# Antibody Fv edits against a response regulator receiver domain from Alkalimonas

Target, a response regulator receiver domain-containing protein from Alkalimonas (possibly one domain of it): MTTARVLLLDDDSYMLNAYQRMLRAAPYPCHFEQSCSQARQFLAEHPTELLLIDYLMPEQNGLDFCKGQSAWAMATRCYLLSGMETTSEMQQAVTQGLIQGILTKPITKAELLAFLHQQLS

Starting binder, an antibody Fv numbered sequentially along each chain: VH: EVQLVESGGGLVQPGGSLRLSCAASGFTLDVLPIHWVRQAPGKGLEWVASILALDGDTSYADSVKGRFTISADTSKNTAYLQMNSLRAEDTAVYYCARQGLSVPGGVPLPGGIAYWGQGTLVTVSS VL: DIQMTQSPSSLSASVGDRVTITCRASQSIYRYLAWYQQKPGKAPKLLIYSTSNLQSGVPSRFSGSRSGTDFTLTISSLQPEDFATYYCQQDLDDPHTFGQGTKVEIK

In silico complex, binder last:
């Protein structure tokens, strides 16, 4: 049974395509979703170790998604992808353990691969 | 303790070839880029090439494209720079260097070229 | 290619002076700017990565900042061991270009 160890959620298809190219040779199964509803469905059906989620999304911002997931989800570790300055709400969520951290956009291929290797090895 | 040791420099005639080696210890060549950076006598630093050993992704400065090839042998934990069709302007100290890992705000990300070898001199002269 | 224009090319300063070196990128490079120090006969040493993050073991008198495409390295109180050549480098996109360097000399 092949399952994803990583879910990347971003509503921007250009960003998801870029992530797919960056992670083409990654030694970890990665799954990609464009909507919060599809991501929830995936997480409900598949154990997932790591969620990378874009902050600014139309359905629900990534921080609120992660807060809701901690109420229902198994031990999925959430990291927020943000092009914005870190807000006090984001910092508070890290301190409370609701998200594990914040990755600053833009992110290079080398940064993304090194981060995933650190998190999954 | 990350260490990088270059070897293979020397005197070579124009049009000749040399292969530089960079033996790495204290880390595995995999997910962090390895770079070659050169410095001509009395001049500044020039980035030459990089490789990401995980997927073999390489890139080169325009001044060396088609003449130089960067590679890595993960079983020997060693990176290489094959230099062909050498020119006088290739005369320089060649540094092997590695991208660092840093933990800004608790998230480990690659950060700068943190580790440098001692350099190996390549002289291209008739 | 992204050009990095570093200024000044050299400067003279006394121990205790505040020293500022600037580097301008020809296009946006976001946070992807590093500063290196190099002494004669030695390999470069990373000082600052990602614009303003101090590398481990580097004294706090070194700092980095950004305004748009202009990047600044500041030494708040110059020490005898700080007389060296300083380089900026962008590491957003290939080729990972260096500035031409700034030599800091004793006055």
């Amino acid at each position: 049974m092949t399952t994803a160890r990583v879910l990347l959620l971003d509503d921007d298809s250009y960003m998801l395509n870029a992530y797919q190219r960056m992670l083409r040779a990654a030694p970890y199964p990665c799954h990609f979703e464009q909507s919060c509803s599809q991501a929830r469905q995936f997480l409900a059906e598949h154990p997932t170790e790591l969620l990378l989620i874009d902050y600014l999304m139309p359905e629900q911002n990534g921080l609120d998604f992660c807060k809701g997931q901690s109420a229902w989800a198994m031990a999925t570790r959430c990291y927020l992808l943000s092009g914005m300055e870190t807000t006090s709400e984001m910092q508070q969520a890290v301190t409370q353990g609701l998200i594990q951290g914040i990755l600053t956009k833009p992110i290079t291929k080398a940064e993304l691969l090194a981060f995933l290797h650190q998190q999954l090895s | 303790e990350v260490q990088l040791v270059e070897s293979g420099g020397g005197l070579v005639q124009p049009g000749g070839s040399l292969r530089l080696s960079c033996a790495a210890s204290g880390f595995t060549l995999d997910v962090l880029p390895i770079h070659w950076v050169r410095q001509a006598p009395g001049k500044g630093l020039e980035w030459v090439a990089s490789i990401l050993a995980l997927d073999g992704d390489t890139s080169y400065a325009d001044s060396v494209k088609g003449r130089f090839t960067i590679s890595a042998d993960t079983s020997k934990n060693t990176a290489y720079l094959q230099m062909n069709s050498l020119r006088a302007e290739d005369t320089a100290v060649y540094y092997c260097a590695r991208q660092g890992l840093s933990v800004p705000g608790g998230v480990p990300l690659p950060g700068g070229i943190a580790y440098w070898g001692q350099g190996t001199l390549v002289t291209v002269s008739s | 290619d992204i050009q990095m224009t570093q200024s000044p090319s050299s400067l003279s300063a006394s121990v205790g002076d505040r020293v500022t070196i600037t580097c301008r990128a020809s296009q946006s490079i976001y946070r992807y700017l590093a500063w290196y120090q190099q002494k004669p006969g030695k390999a470069p040493k990373l000082l600052i990565y990602s614009t303003s993050n101090l590398q481990s073991g580097v004294p706090s008198r070194f700092s980095g900042s950004r305004s748009g495409t202009d990047f600044t390295l500041t030494i708040s109180s110059l020490q005898p061991e700080d007389f060296a050549t300083y380089y900026c480098q962008q590491d957003l996109d290939d080729p990972h270009t260096f500035g031409q360097g700034t030599k800091v000399e004793i006055k």

Every structure and every outcome below was computed, not measured in the lab, so "better" and "worse" refer to predicted binding.

## Trial 1: VH L54N + VL Y30L

Due to L54N + Y30L, the interaction was predicted to be badly undermined, so the starting sequence stayed the parent sequence. VH L54, in CDR-H2, had rested against the target's P27 and L113. VL Y30, in CDR-L1, had covered the target's P106. The model gave no reliable placement for the double variant, so there are no new contacts to compare. Polar asparagine is probably a poor replacement for leucine beside a proline and a leucine, but the pair can't be split to say which edit hurt more.

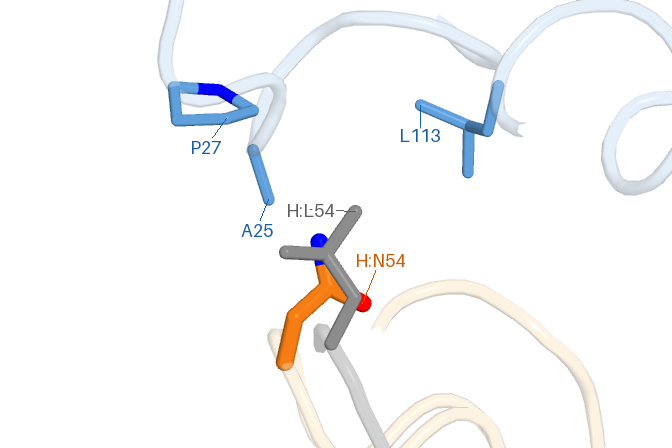
Close-up of VH L54N near target residues A25, P27 and L113, with the old side chain in gray, the new one in orange and the target in blue. Here and below, any dashes link polar atoms that lie close in one sampled model; the text follows the consensus of the predictions, so the two can differ.

## Trial 2: VH L52I + VH P110L

Entry for the L52I + P110L variant, computed verdict: improved binder. It became the new parent sequence. In CDR-H2, L52 had only grazed the target, while I52 sat against K109, A110 and L113. In CDR-H3, P110 had touched E111 and A114; L110 touched A110 and E111, and its backbone hydrogen-bonded to E111. Some contacts went the other way, with VH V107 leaving L103 and F115. The likely benefit is more greasy side chain against the target's A110, though the two edits can't be credited separately.

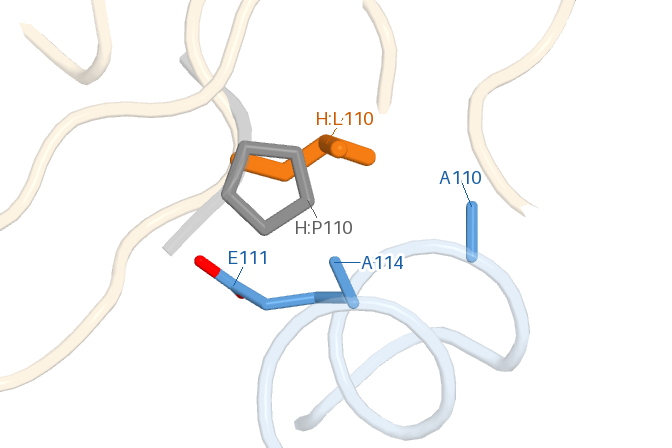
Close-up of VH P110L near target residues A110, E111 and A114.

## Trial 3: VH I52L + VL R31I

The complex formed by the target and the binder bearing I52L + R31I was predicted to be far looser than with the parent sequence, which was kept. I52L restored the original CDR-H2 leucine. R31I removed a CDR-L1 arginine that had paired its charge with the target's E111, touched T104 and hydrogen-bonded to T104's backbone. No trustworthy pose came back. The starting design was modelled well enough with L52, so losing the positive charge facing E111 is the more likely problem, but that is an inference.

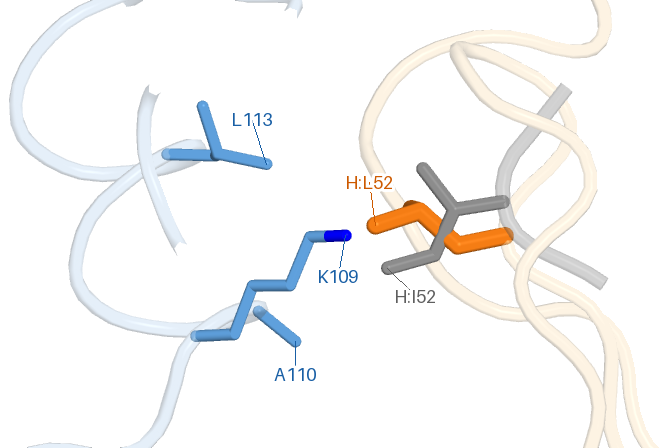
Close-up of VH I52L near target residues K109, A110 and L113.

## Trial 4: VH L101P + VL Y30G

What L101P + Y30G does to binding, relative to the parent sequence, was predicted to be a large reduction, and the edits were dropped. L101, in CDR-H3, had lain against the target's Q118, and VL Y30 against P106. Neither replacement held a lasting contact. Elsewhere, VH P33 let go of A110, and the hydrogen bond from the VH L110 backbone to E111 disappeared. Glycine has no side chain to cover P106, which probably contributed.

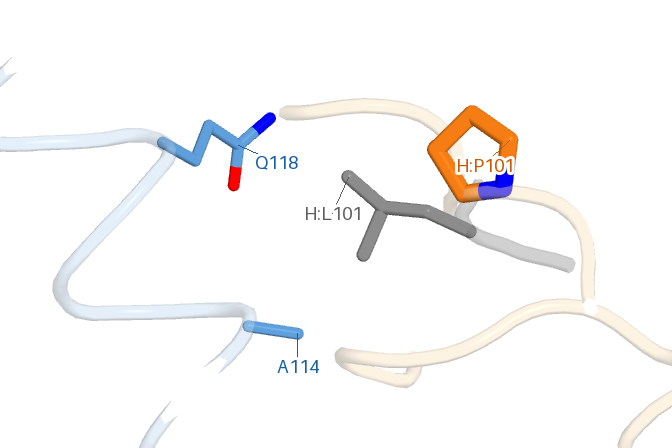
Close-up of VH L101P near target residues A114 and Q118.

## Trial 5: VH D30G + VL Y30M

With D30G + Y30M, the binder was expected to associate much less readily with the target than the parent sequence does, so the parent sequence stood. VH D30, in CDR-H1, had made only marginal contact with the target's H117, and G30 made none that lasted. VL M30 still covered P106, so contact alone doesn't explain the result. VL R31 lost its contacts with T104, and the VH L110 backbone lost its hydrogen bond to E111. Methionine is greasy but not aromatic, and that may matter at VL 30.

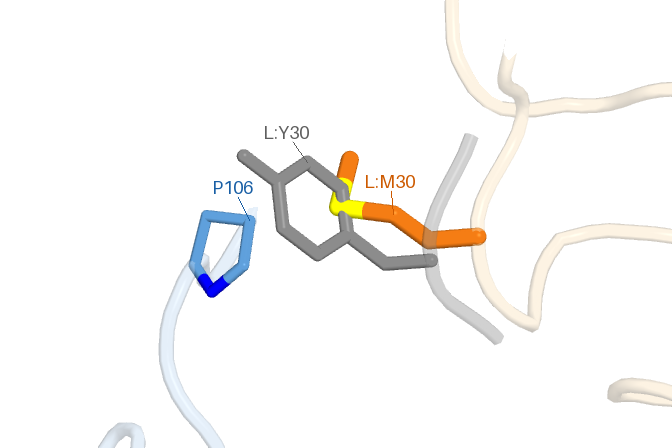
Close-up of VL Y30M near target residue P106.

## Trial 6: VH L32M + VH P108I

Due to L32M + P108I, the interaction was predicted to be undermined, and neither edit was carried forward. In CDR-H1, M32 settled against the target's A114, which L32 had hardly reached. In CDR-H3, P108 had touched F115 and Q118. I108 kept F115, added L103 and formed a backbone-to-backbone hydrogen bond with I102, but gave up Q118. On paper that looks like a gain, and the contacts don't explain the worse result.

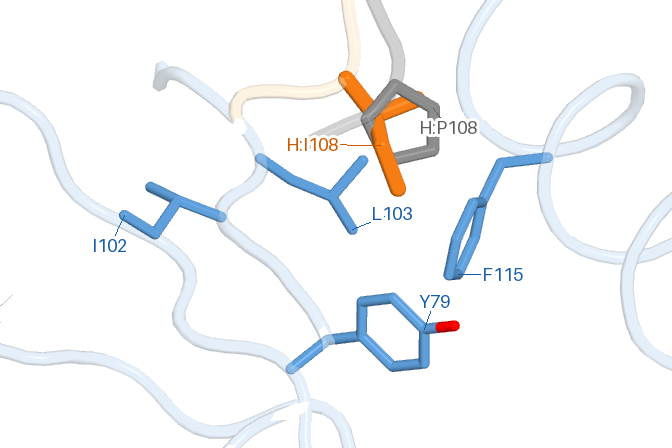
Close-up of VH P108I near target residues Y79, I102, L103 and F115, with the old binder laid onto the new pose.

## Trial 7: VL D91E + VL L92I

Entry for the D91E + L92I variant, computed verdict: equivalent binder. The parent sequence was left as it was. Both positions are in CDR-L3, where D91 and L92 had only brushed the target's T108. E91 did the same, and I92 added a faint touch on P106. Both swaps keep the character of the side chain, acid for acid and greasy for greasy, at positions that do little. That probably explains the small effect, even though VL Y32 lost a hydrogen bond to T108's backbone.

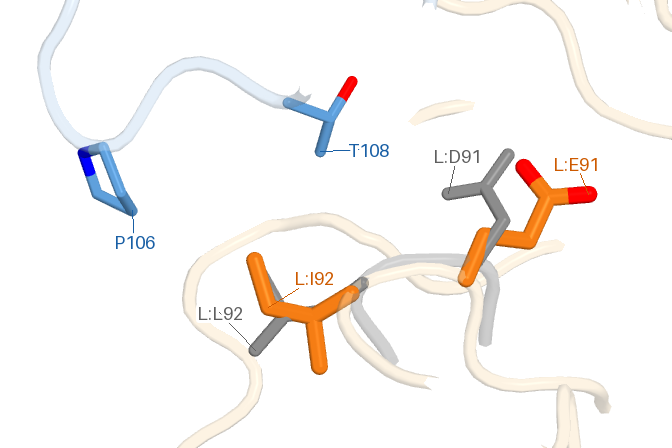
Close-up of VL L92I and D91E near target residues P106 and T108.

## Trial 8: VH L54Y + VL Y32H

The complex formed by the target and the binder bearing L54Y + Y32H was predicted to be looser than with the parent sequence, which carried on unchanged. VH Y54 kept P27, added A25 and hydrogen-bonded to A25's backbone. VL Y32, in CDR-L1, had hydrogen-bonded to E111 and to the backbones of P106 and T108, while also resting on P106 and T108. H32 kept only the bond to P106's backbone. Histidine's smaller side chain may not span the same patch, which would make Y32H the likelier culprit.

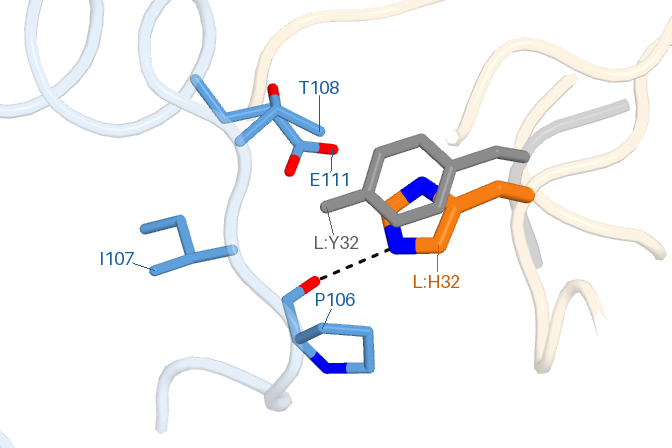
Close-up of VL Y32H near target residues P106, I107, T108 and E111.

## Trial 9: VH P33A + VH L110D

What P33A + L110D does to binding, relative to the parent sequence, was predicted to be a reduction, so both were set aside. P33, in CDR-H1, had sat against the target's A110, and the smaller A33 held nothing steadily. In CDR-H3, D110 still touched E111 but lost A110 and the backbone hydrogen bond to E111. Aspartate also puts a negative charge beside the negative E111, a plausible source of repulsion.

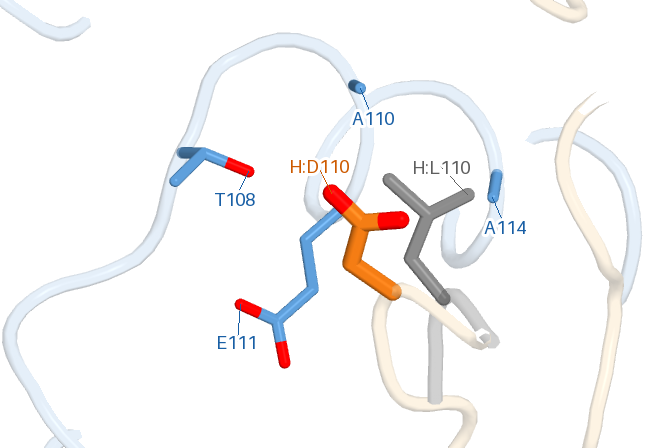
Close-up of VH L110D near target residues T108, A110, E111 and A114.

## Trial 10: VH L101I + VH V103F

With L101I + V103F, the binder was expected to associate more readily with the target than the parent sequence does, and it became the new parent sequence. Both edits are in CDR-H3. I101 kept Q118 and added A114, while F103, like V103, only skimmed Q118. Elsewhere, VH D30 hydrogen-bonded to H117, VH L54 regained L113 and VH V107 reached Y79. Isoleucine keeps a greasy side chain by A114, which probably helped; what the phenylalanine added is unclear.

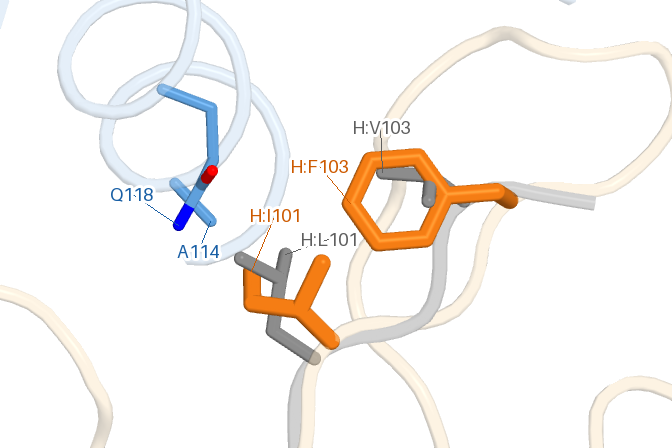
Close-up of VH L101I and V103F near target residues A114 and Q118.

## Trial 11: VH L110K + VL Y30R

Due to L110K + Y30R, the interaction was predicted to be undermined, and the parent sequence held its place. VH K110 kept its contact with the target's E111 and the backbone hydrogen bond, but lost A110 and A114. No salt bridge to E111 appeared, despite the opposite charges. VL R30 still lay against P106. As with methionine, the position lost its aromatic ring, which may be part of the cost.

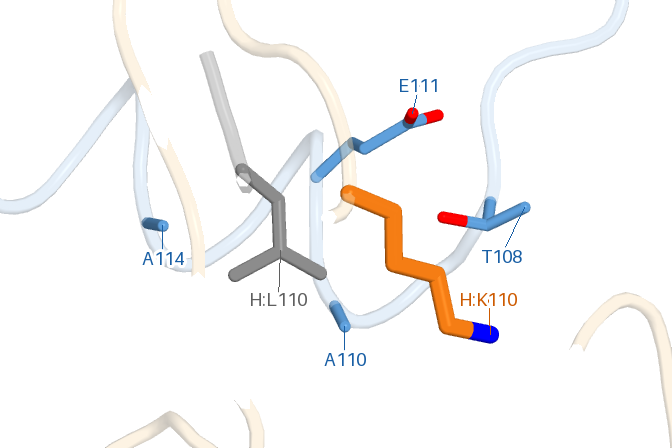
Close-up of VH L110K near target residues T108, A110, E111 and A114.

## Trial 12: VH P33S + VH D57P

Entry for the P33S + D57P variant, computed verdict: severely impaired binder. Neither edit was kept. P33 had rested on the target's A110, and D57, in CDR-H2, had formed a salt bridge with K109. The model couldn't place this variant dependably, so its contacts are unknown. Proline can't replace aspartate's negative charge opposite K109, a likely reason for at least part of the loss.

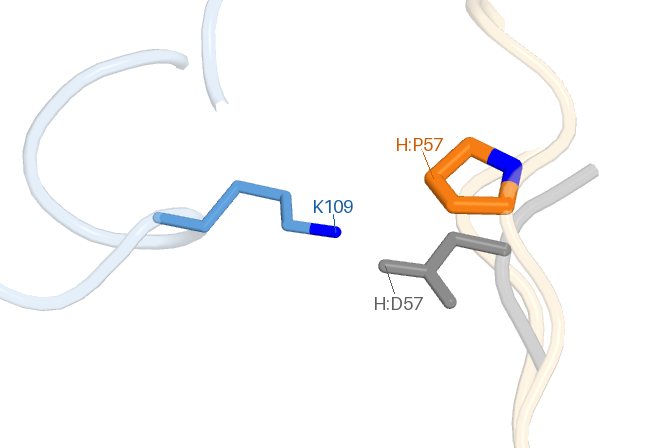
Close-up of VH D57P near target residue K109.

## Trial 13: VH P108Y + VH L110I

The complex formed by the target and the binder bearing P108Y + L110I was predicted to be about as tight as with the parent sequence, which was retained. Y108 gained plenty: contact with L103, hydrogen bonds to Q118 and F115's backbone, and a backbone-to-backbone bond with I102. Meanwhile I110 kept E111 but lost A110 and A114, and VH I101 lost A114 and Q118. The new polar contacts may simply have offset the lost greasy ones.

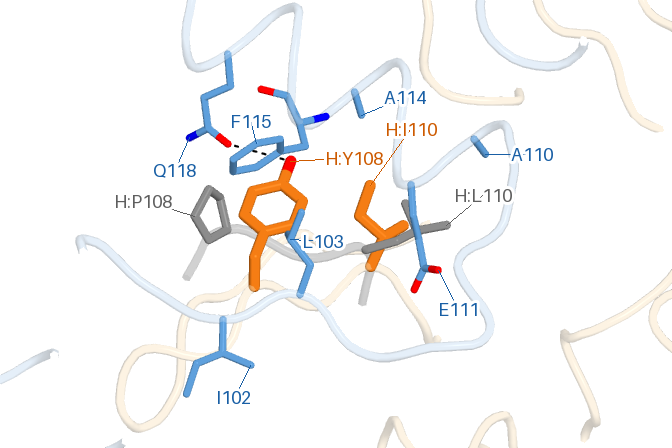
Close-up of VH P108Y and L110I near target residues I102, L103, A110, E111, A114, F115 and Q118, with the old binder laid onto the new pose.

## Trial 14: VH L32K + VL Y30F

What L32K + Y30F does to binding, relative to the parent sequence, was predicted to be an improvement, and both edits were kept. VH L32 had touched the target's A114; K32 held no steady contact, but neighboring VH V31 took up A114. VL F30 stayed on P106. Phenylalanine keeps tyrosine's ring without its polar hydroxyl, which probably suits a proline. The contacts don't show what the lysine contributes.

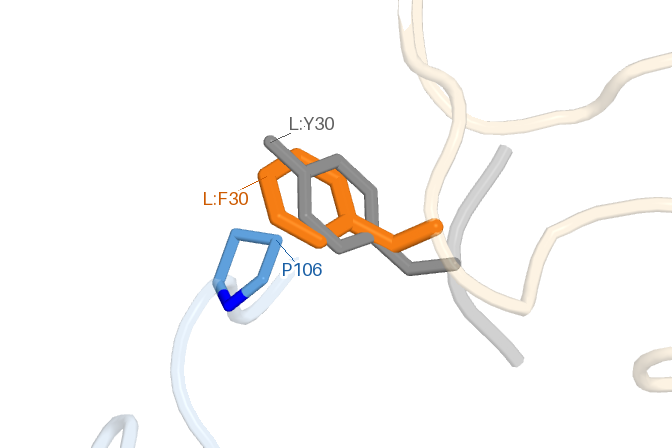
Close-up of VL Y30F near target residue P106.

## The final sequence

The last parent sequence is the overall best, predicted to be far better than the start. It carries VH L32K, L52I, L101I, V103F and P110L, plus VL Y30F.

Final binder: VH: EVQLVESGGGLVQPGGSLRLSCAASGFTLDVKPIHWVRQAPGKGLEWVASIIALDGDTSYADSVKGRFTISADTSKNTAYLQMNSLRAEDTAVYYCARQGISFPGGVPLLGGIAYWGQGTLVTVSS VL: DIQMTQSPSSLSASVGDRVTITCRASQSIFRYLAWYQQKPGKAPKLLIYSTSNLQSGVPSRFSGSRSGTDFTLTISSLQPEDFATYYCQQDLDDPHTFGQGTKVEIK

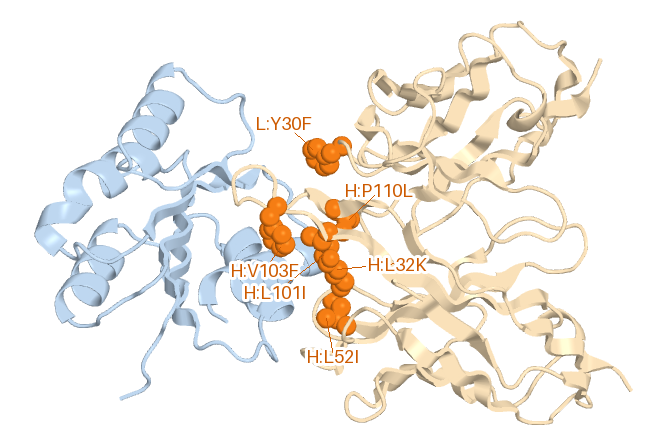
The whole final complex, with the target in pale blue, the binder in pale orange and the side chains that differ from the start as orange spheres.

## What this target wants from a binder

The predictions favor greasy side chains along the target's A110, L113 and A114, framed by charges that answer K109 and E111. Most edits came in pairs, so these are leanings, not proofs.

On VH, keep leucine at 54, since asparagine and tyrosine both came out worse in their pairs. Isoleucine suits 52 and 101, and proline at 101 looks risky. Keep proline at 33. At 110, leucine or isoleucine looks safer than aspartate or lysine. Keep D57 opposite K109; D55 pairs with K109 too, but was never tested.

On VL, position 30 favors an aromatic ring over P106: leucine, glycine, methionine and arginine all appeared in weaker variants. Keep R31 for its charge against E111, and Y32 for its hydrogen bonds. Positions 91 and 92 tolerate conservative swaps.

Finally, don't judge an edit by its contacts alone. VH P108I gained some in a variant that fared worse, while VH L32K lost one in a variant that fared better.